A protein surface that mixes an acidic group, histidines and amides with small nonpolar patches poses a double problem: a binder must cover the greasy parts while replacing the hydrogen bonds that the polar groups made with water. Here such a site lay on a glycosyltransferase, and its partner was an 82-residue minibinder. All structures and changes in binding were predicted, not measured.

Target sequence: MTHTIGIVAHTKRAEQAHRLMETVGAAYMSIDNGTLGCETNHRKVWQHLTRHNTNWLVVLEDDAIPCNNFRDQLDAALAVAPTPVVSLYLGRERPREYQQRIAKAADTTAHWLTCRRLLHAVGIAIHADLVPHMLNQLPNGKPIDEAISAWARHQGHTIAYTWPSLIDHADTPSLTGRRGPAPGRVAWRHGDRDQWTSDTHPL

Starting binder: MKKKAEIVEIKVEVSLSPDGKNIKIIIRVRIKSKDGEKEFPTKVLKFPFKGLTKEDIEEIALNSAKRQAGQALEEFKKESKQ

Predicted structure:
């Protein structure tokens, strides 16, 4: 395996998180009852994963829905990833300013969509060699996807989105203070490929 | 036989891409056991040369070398058990 997976979970989704851990073969899961908070829990998982020697570290949220044969798909995609900062999810509805850009790109034959922002925290893969430096540089006081996005922008990393998304988003209530799922907050395209290339299409 | 494999040499090369926009790190690891020496597949890592001090690059290169060495030892253990 070229990757190690960790899961960020809340006690309210513990059974779902355990099923996800089994399905994806995660090496680590951190279950928080709210005492740590979402950002701190994500940082804890990233830090723990650095003890593993695989080339890629991958963090999933407890409401991630993996594609069929997820571990094999992830290995194949990451082997040809065009950048060391990868999102496994590209969602409908949010953020609104990207939706038209994604729609224009939807018919591409490219296997990766790229932009300067990390838009989601549902499934993130980062090349392991960069993660300790990233953790030392991450700004405090932001949601984890915004913190990683700021770090990546300062370091010049382009964010690559698997196309299709290897991870979908479950339609369950938000644990970050929102009162439930926004309708249609799911992947634009969720699935897998027979093979992966490094071909990109900019958003 | 209970003798473990050991790392004999780790070579780390850091350079700029031809356009000067990216850092390239190359890691070569050699392992020795009673069966002789073996060079593990070369690792190449590329990333943008932006917002990085010399110390940052050294930290990344060291971490990369440690990870490659760990992978080499793990892979050698699997081969020795077959």
């Amino acid at each position: 395996m070229t990757h190690t997976i960790g899961i960020v979970a809340h006690t309210k989704r513990a059974e779902q998180a355990h099923r996800l851990m089994e399905t994806v073969g995660a090496a680590y899961m951190s279950i928080d009852n709210g005492t740590l908070g979402c950002e701190t829990n994500h940082r804890k998982v990233w830090q723990h994963l650095t003890r593993h020697n695989t080339n890629w570290l991958v963090v999933l949220e407890d409401d991630a829905i993996p594609c069929n044969n997820f571990r094999d798909q992830l290995d194949a995609a990451l082997a040809v990833a065009p950048t060391p900062v990868v999102s496994l999810y590209l969602g409908r509805e949010r953020p609104r300013e990207y939706q038209q850009r994604i729609a224009k790109a939807a018919d591409t034959t490219a296997h990766w969509l790229t932009c300067r922002r990390l838009l989601h925290a549902v499934g993130i893969a980062i090349h392991a060699d960069l993660v300790p430096h990233m953790l030392n540089q991450l700004p405090n006081g932001k949601p984890i996807d915004e913190a990683i996005s700021a770090w990546a922008r300062h370091q010049g990393h382009t964010i690559a989105y698997t196309w299709p998304s290897l991870i979908d988003h479950a339609d369950t209530p938000s644990l970050t203070g929102r009162r439930g799922p926004a309708p249609g907050r799911v992947a634009w395209r969720h699935g897998d490929r027979d093979q992966w290339t490094s071909d990109t299409h900019p958003l | 036989m209970k003798k473990k494999a050991e790392i004999v040499e780790i070579k780390v090369e850091v350079s700029l891409s031809p356009d000067g926009k990216n850092i390239k790190i190359i890691i070569r690891v050699r392992i020795k056991s009673k069966d002789g020496e073996k060079e593990f597949p070369t690792k190449v890592l590329k990333f943008p040369f932006k917002g990085l001090t010399k110390e940052d690059i050294e930290e990344i290169a060291l971490n990369s070398a440690k990870r490659q060495a760990g992978q080499a030892l793990e892979e050698f253990k699997k081969e020795s058990k077959q």

The binder's fourth strand, the following loop and its helix faced three target regions, around Asp129, Gln155 and Asn53. Each step altered the working design, meaning the best binder so far.

In step 1, the G51N, L52E, E74I variant was compared with the starting design, and its predicted binding was far worse. Binder Gly51 and Leu52 had met target Gln155, while binder Glu74 had hydrogen-bonded to target Asn53. No reliable complex emerged, so the damage could not be traced.

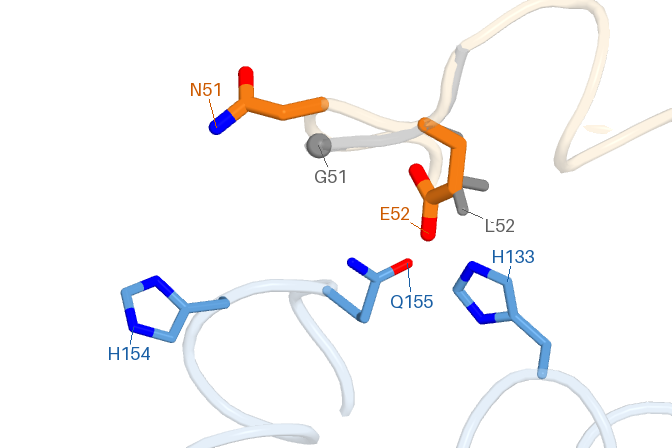
L52E and G51N, overlaid on the earlier pose near target His133, His154 and Gln155, with old side chains gray, new ones orange and target residues blue. In every panel, a dashed line is a polar contact in that particular model; the text follows the consensus of the predictions, so the two can differ.

With K4E, P48L and Q71L, predicted binding suffered. Binder Leu48 kept proline's contact with target Gly156 but lost His157. Binder Leu71, lacking glutamine's amide, gave up hydrogen bonds to target Asn53 and Asn55. Either loss could have mattered; position 4 had no lasting contact.

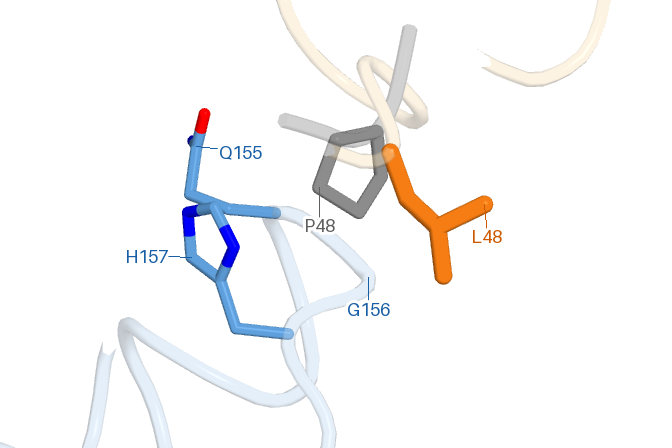
P48L beside target Gln155, Gly156 and His157.

The set L45I, E59M and I60A greatly underperformed the working design in the predictions, and could not be placed with confidence. Binder Ile60 had rested against target Leu130 and His133, so alanine may have left a hollow, although the other substitutions could have contributed.

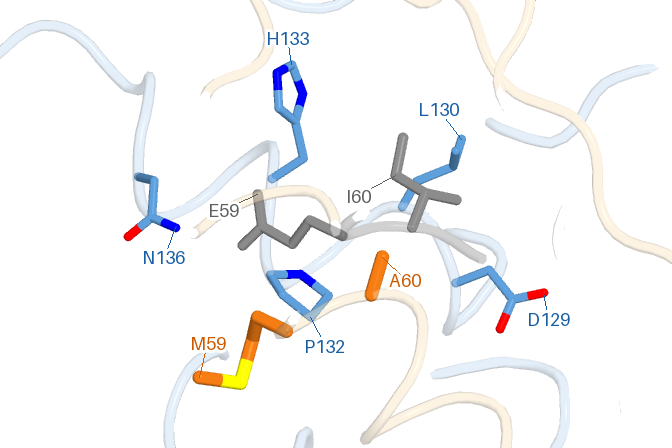
I60A and E59M with target Asp129, Leu130, Pro132, His133 and Asn136.

For G51T, I60T and N63L, binding was expected to deteriorate sharply. No dependable arrangement was found. Threonine might have restricted the binder's loop at position 51 or, at 60, offered target Leu130 a poorer nonpolar partner.

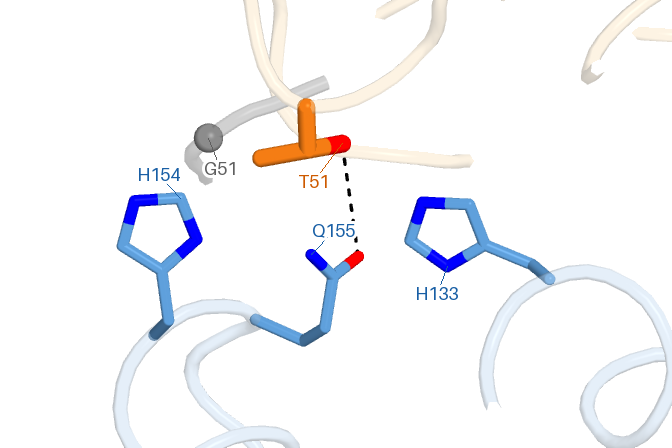
G51T near target His133, His154 and Gln155.

Step 5 paired G51N with E59M, and modelled binding was judged far worse. Binder Asn51 hydrogen-bonded to target His154 in place of Gln155, and binder Met59 lay against target Pro132 and His133. However, binder Lys43 lost its salt bridge to target Asp129, and binder Leu45 left target His127 and Asp129. New contacts alone did not guarantee a gain.

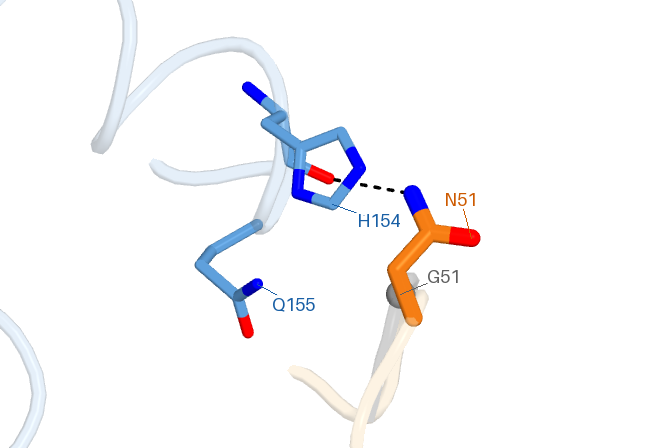
G51N beside target His154 and Gln155.

Under G51N, N63A and K81E, computed binding weakened. Binder Asn51 touched target His154 without hydrogen bonding, and binder Ala63 replaced a hydrogen bond to the target's Asp129 backbone with simple packing. The binder's Lys43 salt bridge also vanished, while position 81 made no steady contact. Lost polar interactions perhaps went uncompensated.

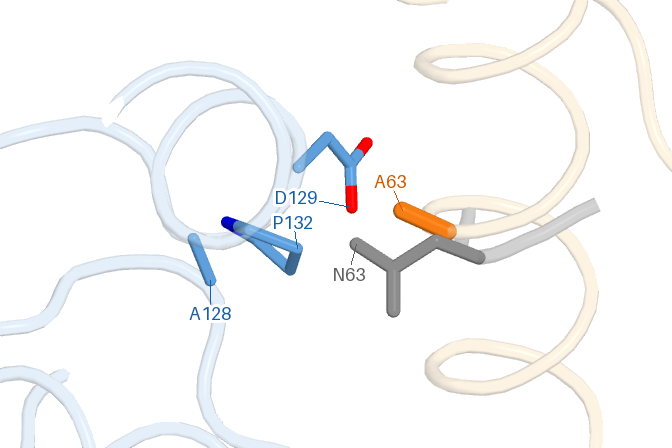
N63A with target Ala128, Asp129 and Pro132.

In step 7, the set G51N, E59M and N63A outperformed the starting binder in predicted binding and became the working design. Binder Asn51 hydrogen-bonded to both the side chain and backbone of target His154, while keeping glycine's backbone bond to Gln155. Where glutamate had grazed target Asn136, the flexible, nonpolar methionine covered Pro132, His133 and Asn136. Binder Ala63 fitted against target Asp129 and Pro132, and binder Phe47 gained target Pro84, His127 and Asp129, although the Lys43 salt bridge was lost.

Only N63A separated this variant from step 5, so alanine made the difference in that background, possibly by letting the helix settle closer. Yet it had not sufficed in step 6: the substitutions appeared to depend on one another.

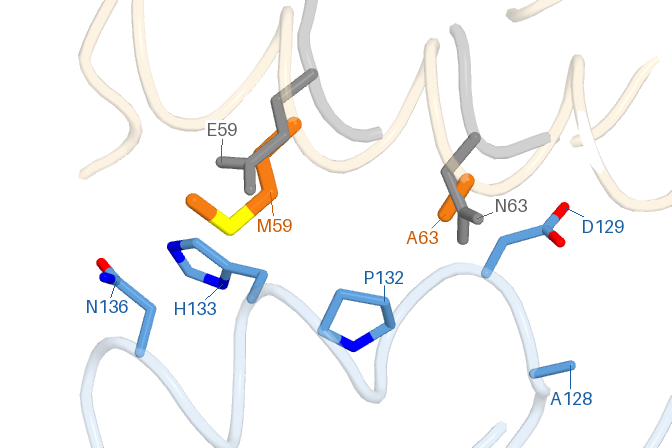
N63A and E59M facing target Ala128, Asp129, Pro132, His133 and Asn136.

For K50R, D56E and Q71S, binding was predicted to fall steeply. Binder Arg50 still met target Gln155, and binder Glu56 added a hydrogen bond to target Gln137. But the binder's shorter Ser71 no longer reached target Asn55, and its Phe47 lost the newly gained contacts. These losses seemingly outweighed even the return of the Lys43 salt bridge.

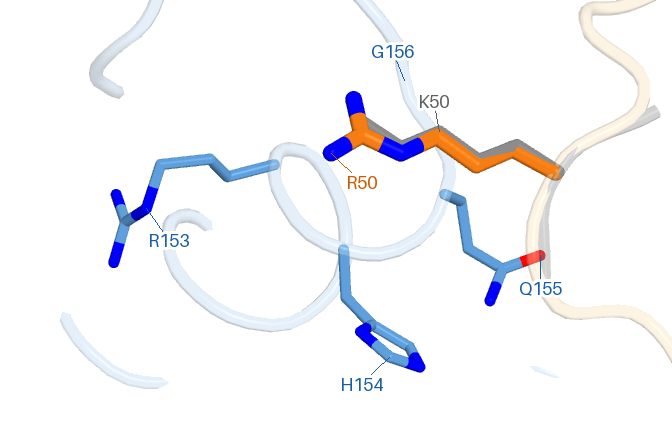
K50R alongside target Arg153, His154, Gln155 and Gly156.

The D56T, S64N, Q71L variant was judged far worse in modelled binding. The original side chains had hydrogen-bonded to target His133, Asp129 and the Asn53/Asn55 pair, respectively. Disturbing them together plausibly loosened the whole helix, but no trustworthy structure was available to show it.

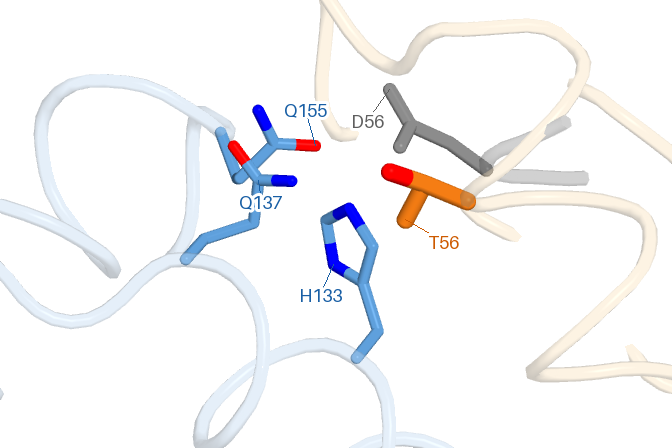
D56T, overlaid on the earlier pose, with target His133, Gln137 and Gln155.

With P48Y, I60G and A63K, predicted binding suffered heavily, and the binder's placement became uncertain. Glycine removed the side chain that had covered target Leu130 and may have destabilized the helix, while tyrosine and lysine demanded room where compact residues had sat.

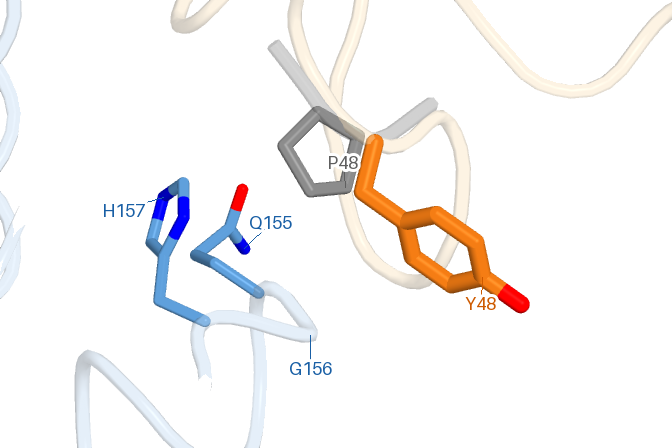
P48Y, superimposed on the earlier pose, near target Gln155, Gly156 and His157.

The pair D56H and M59H fell far short of the working design in the calculations, yielding no convincing complex. Binder Asp56 and Met59 had both touched target His133. Rigid rings probably reproduced neither the carboxylate's hydrogen bond nor methionine's pliable packing.

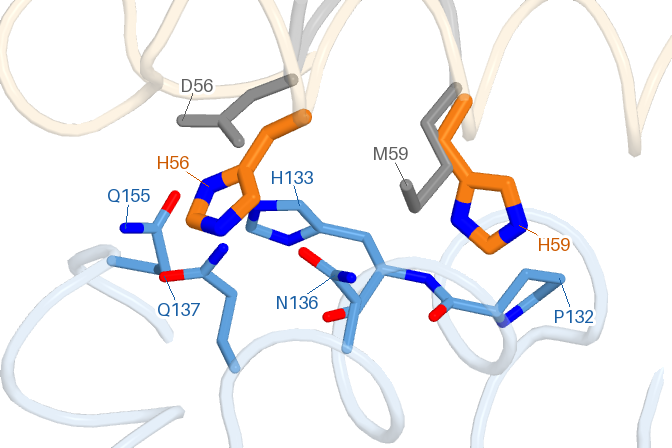
M59H and D56H, laid onto the earlier pose, with target Pro132, His133, Asn136, Gln137 and Gln155.

For P48I and D56T, binding was expected to deteriorate greatly. Binder Ile48 traded proline's packing for a backbone hydrogen bond to target His157, and binder Thr56 still bonded to target His133. Elsewhere, binder Phe47, Asn51 and Ile60 lost contact with target Asp129, Gln155 and His133, respectively, suggesting a shift across the interface.

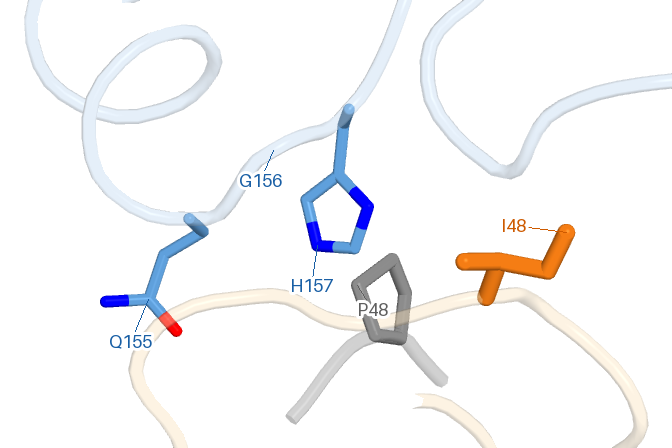
P48I beside target Gln155, Gly156 and His157.

Step 13 tested N51S with R67T, and computed binding was far worse. The new geometry was unresolved. Serine may have been too short for asparagine's bonds to target His154, and threonine could offer neither arginine's salt bridge to target Asp129 nor its long reach toward Asn55.

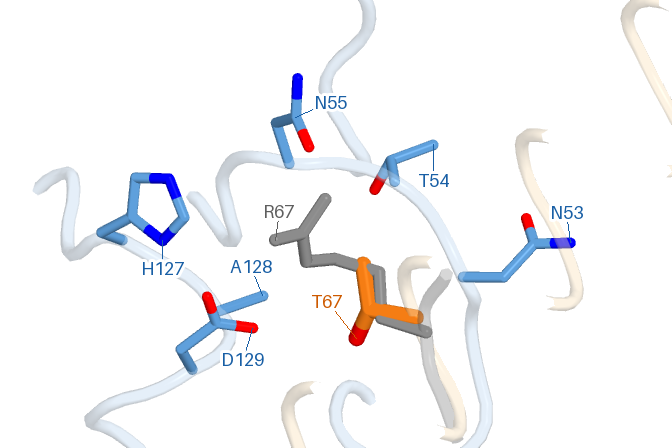
R67T with target Asn53, Thr54, Asn55, His127, Ala128 and Asp129.

On introducing P48R, A63L and R67L, predicted binding dropped severely, with no credible docking. The positive charge facing target Asp129 was again removed, and binder Leu63 may have crowded target Pro132, but neither effect was separated from the loss of proline.

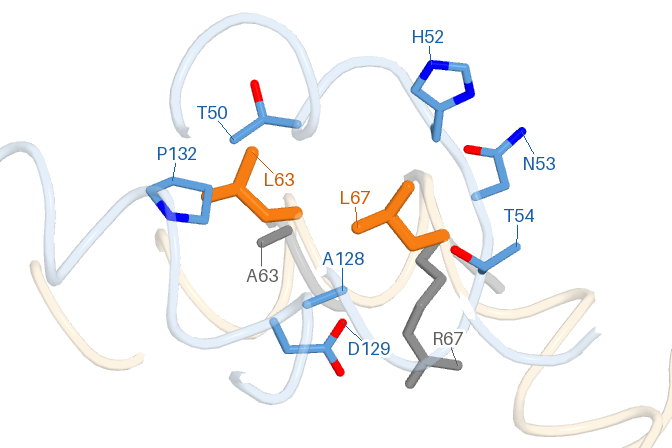
R67L and A63L, overlaid on the earlier pose, with target Thr50, His52, Asn53, Thr54, Ala128, Asp129 and Pro132.

The pair K46R and Q68V outperformed the working design in predicted binding, and both were carried forward. Neither strand position 46 nor helix position 68 touched the target consistently, before or after, so the contacts did not explain the gain. An effect on the binder's own fold was possible.

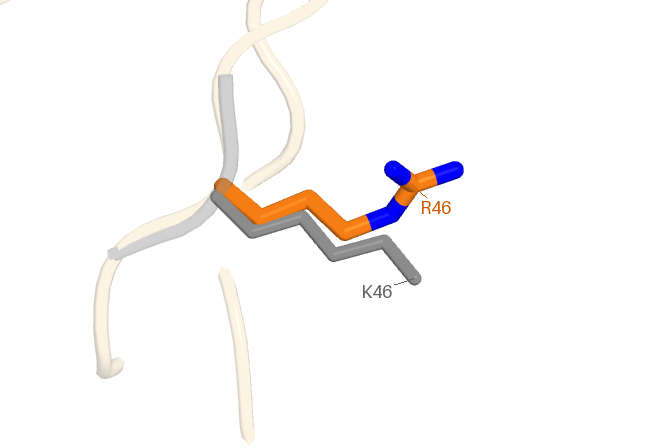
K46R, with no target residue close enough to be drawn.

For L45F, R67H and E74W, binding was predicted to decline drastically, and no reliable complex formed. Binder Leu45 and Glu74 had only brushed the target, so larger rings may have clashed. Histidine, shorter and mostly neutral, was probably a poor substitute for arginine beside target Asp129.

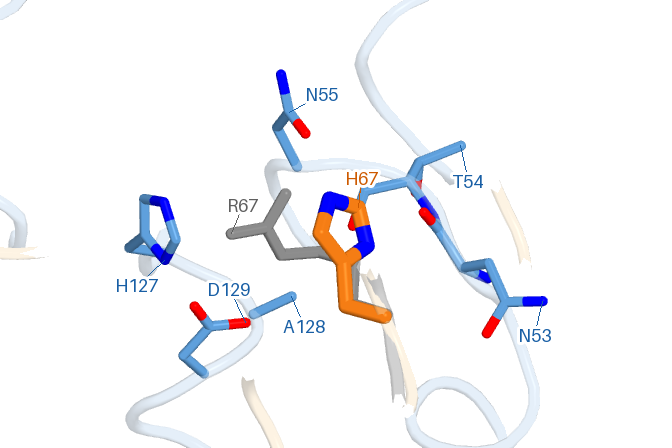
R67H, laid onto the earlier pose, with target Asn53, Thr54, Asn55, His127, Ala128 and Asp129.

The best design overall came from step 15. It carried K46R, G51N, E59M, N63A and Q68V, and was predicted to bind better than the start, with a confidently modelled interface.

Final binder: MKKKAEIVEIKVEVSLSPDGKNIKIIIRVRIKSKDGEKEFPTKVLRFPFKNLTKEDIEMIALASAKRVAGQALEEFKKESKQ

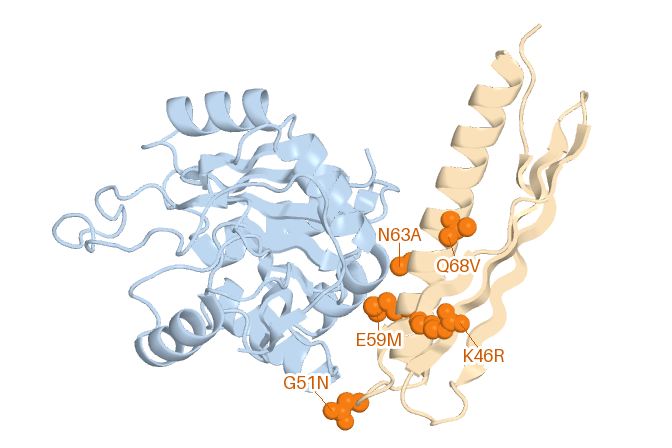
The whole final complex, with the target pale blue, the binder pale orange and side chains that differ from the start as orange spheres.

The predictions favored a nonpolar center, with binder Phe47, Met59 and Ile60 covering target Leu130, Pro132 and His133, and a small Ala63 accompanying Met59 and Asn51. Around it they favored polar groups of suitable reach: binder Asn51 for target His154 and Gln155, binder Asp56 for target His133, binder Ser64 and positively charged Arg67 for target Asp129, and the binder's Gln71 amide for target Asn53 and Asn55. A compact binder Pro48 suited target Gly156 and His157.

The changes to avoid were shrinking binder Ile60, placing bulky residues at 63, and replacing Pro48, Asp56, Arg67 or Gln71. Every such variant fared worse in the predictions, although each carried other substitutions, so these individual preferences remained inferences.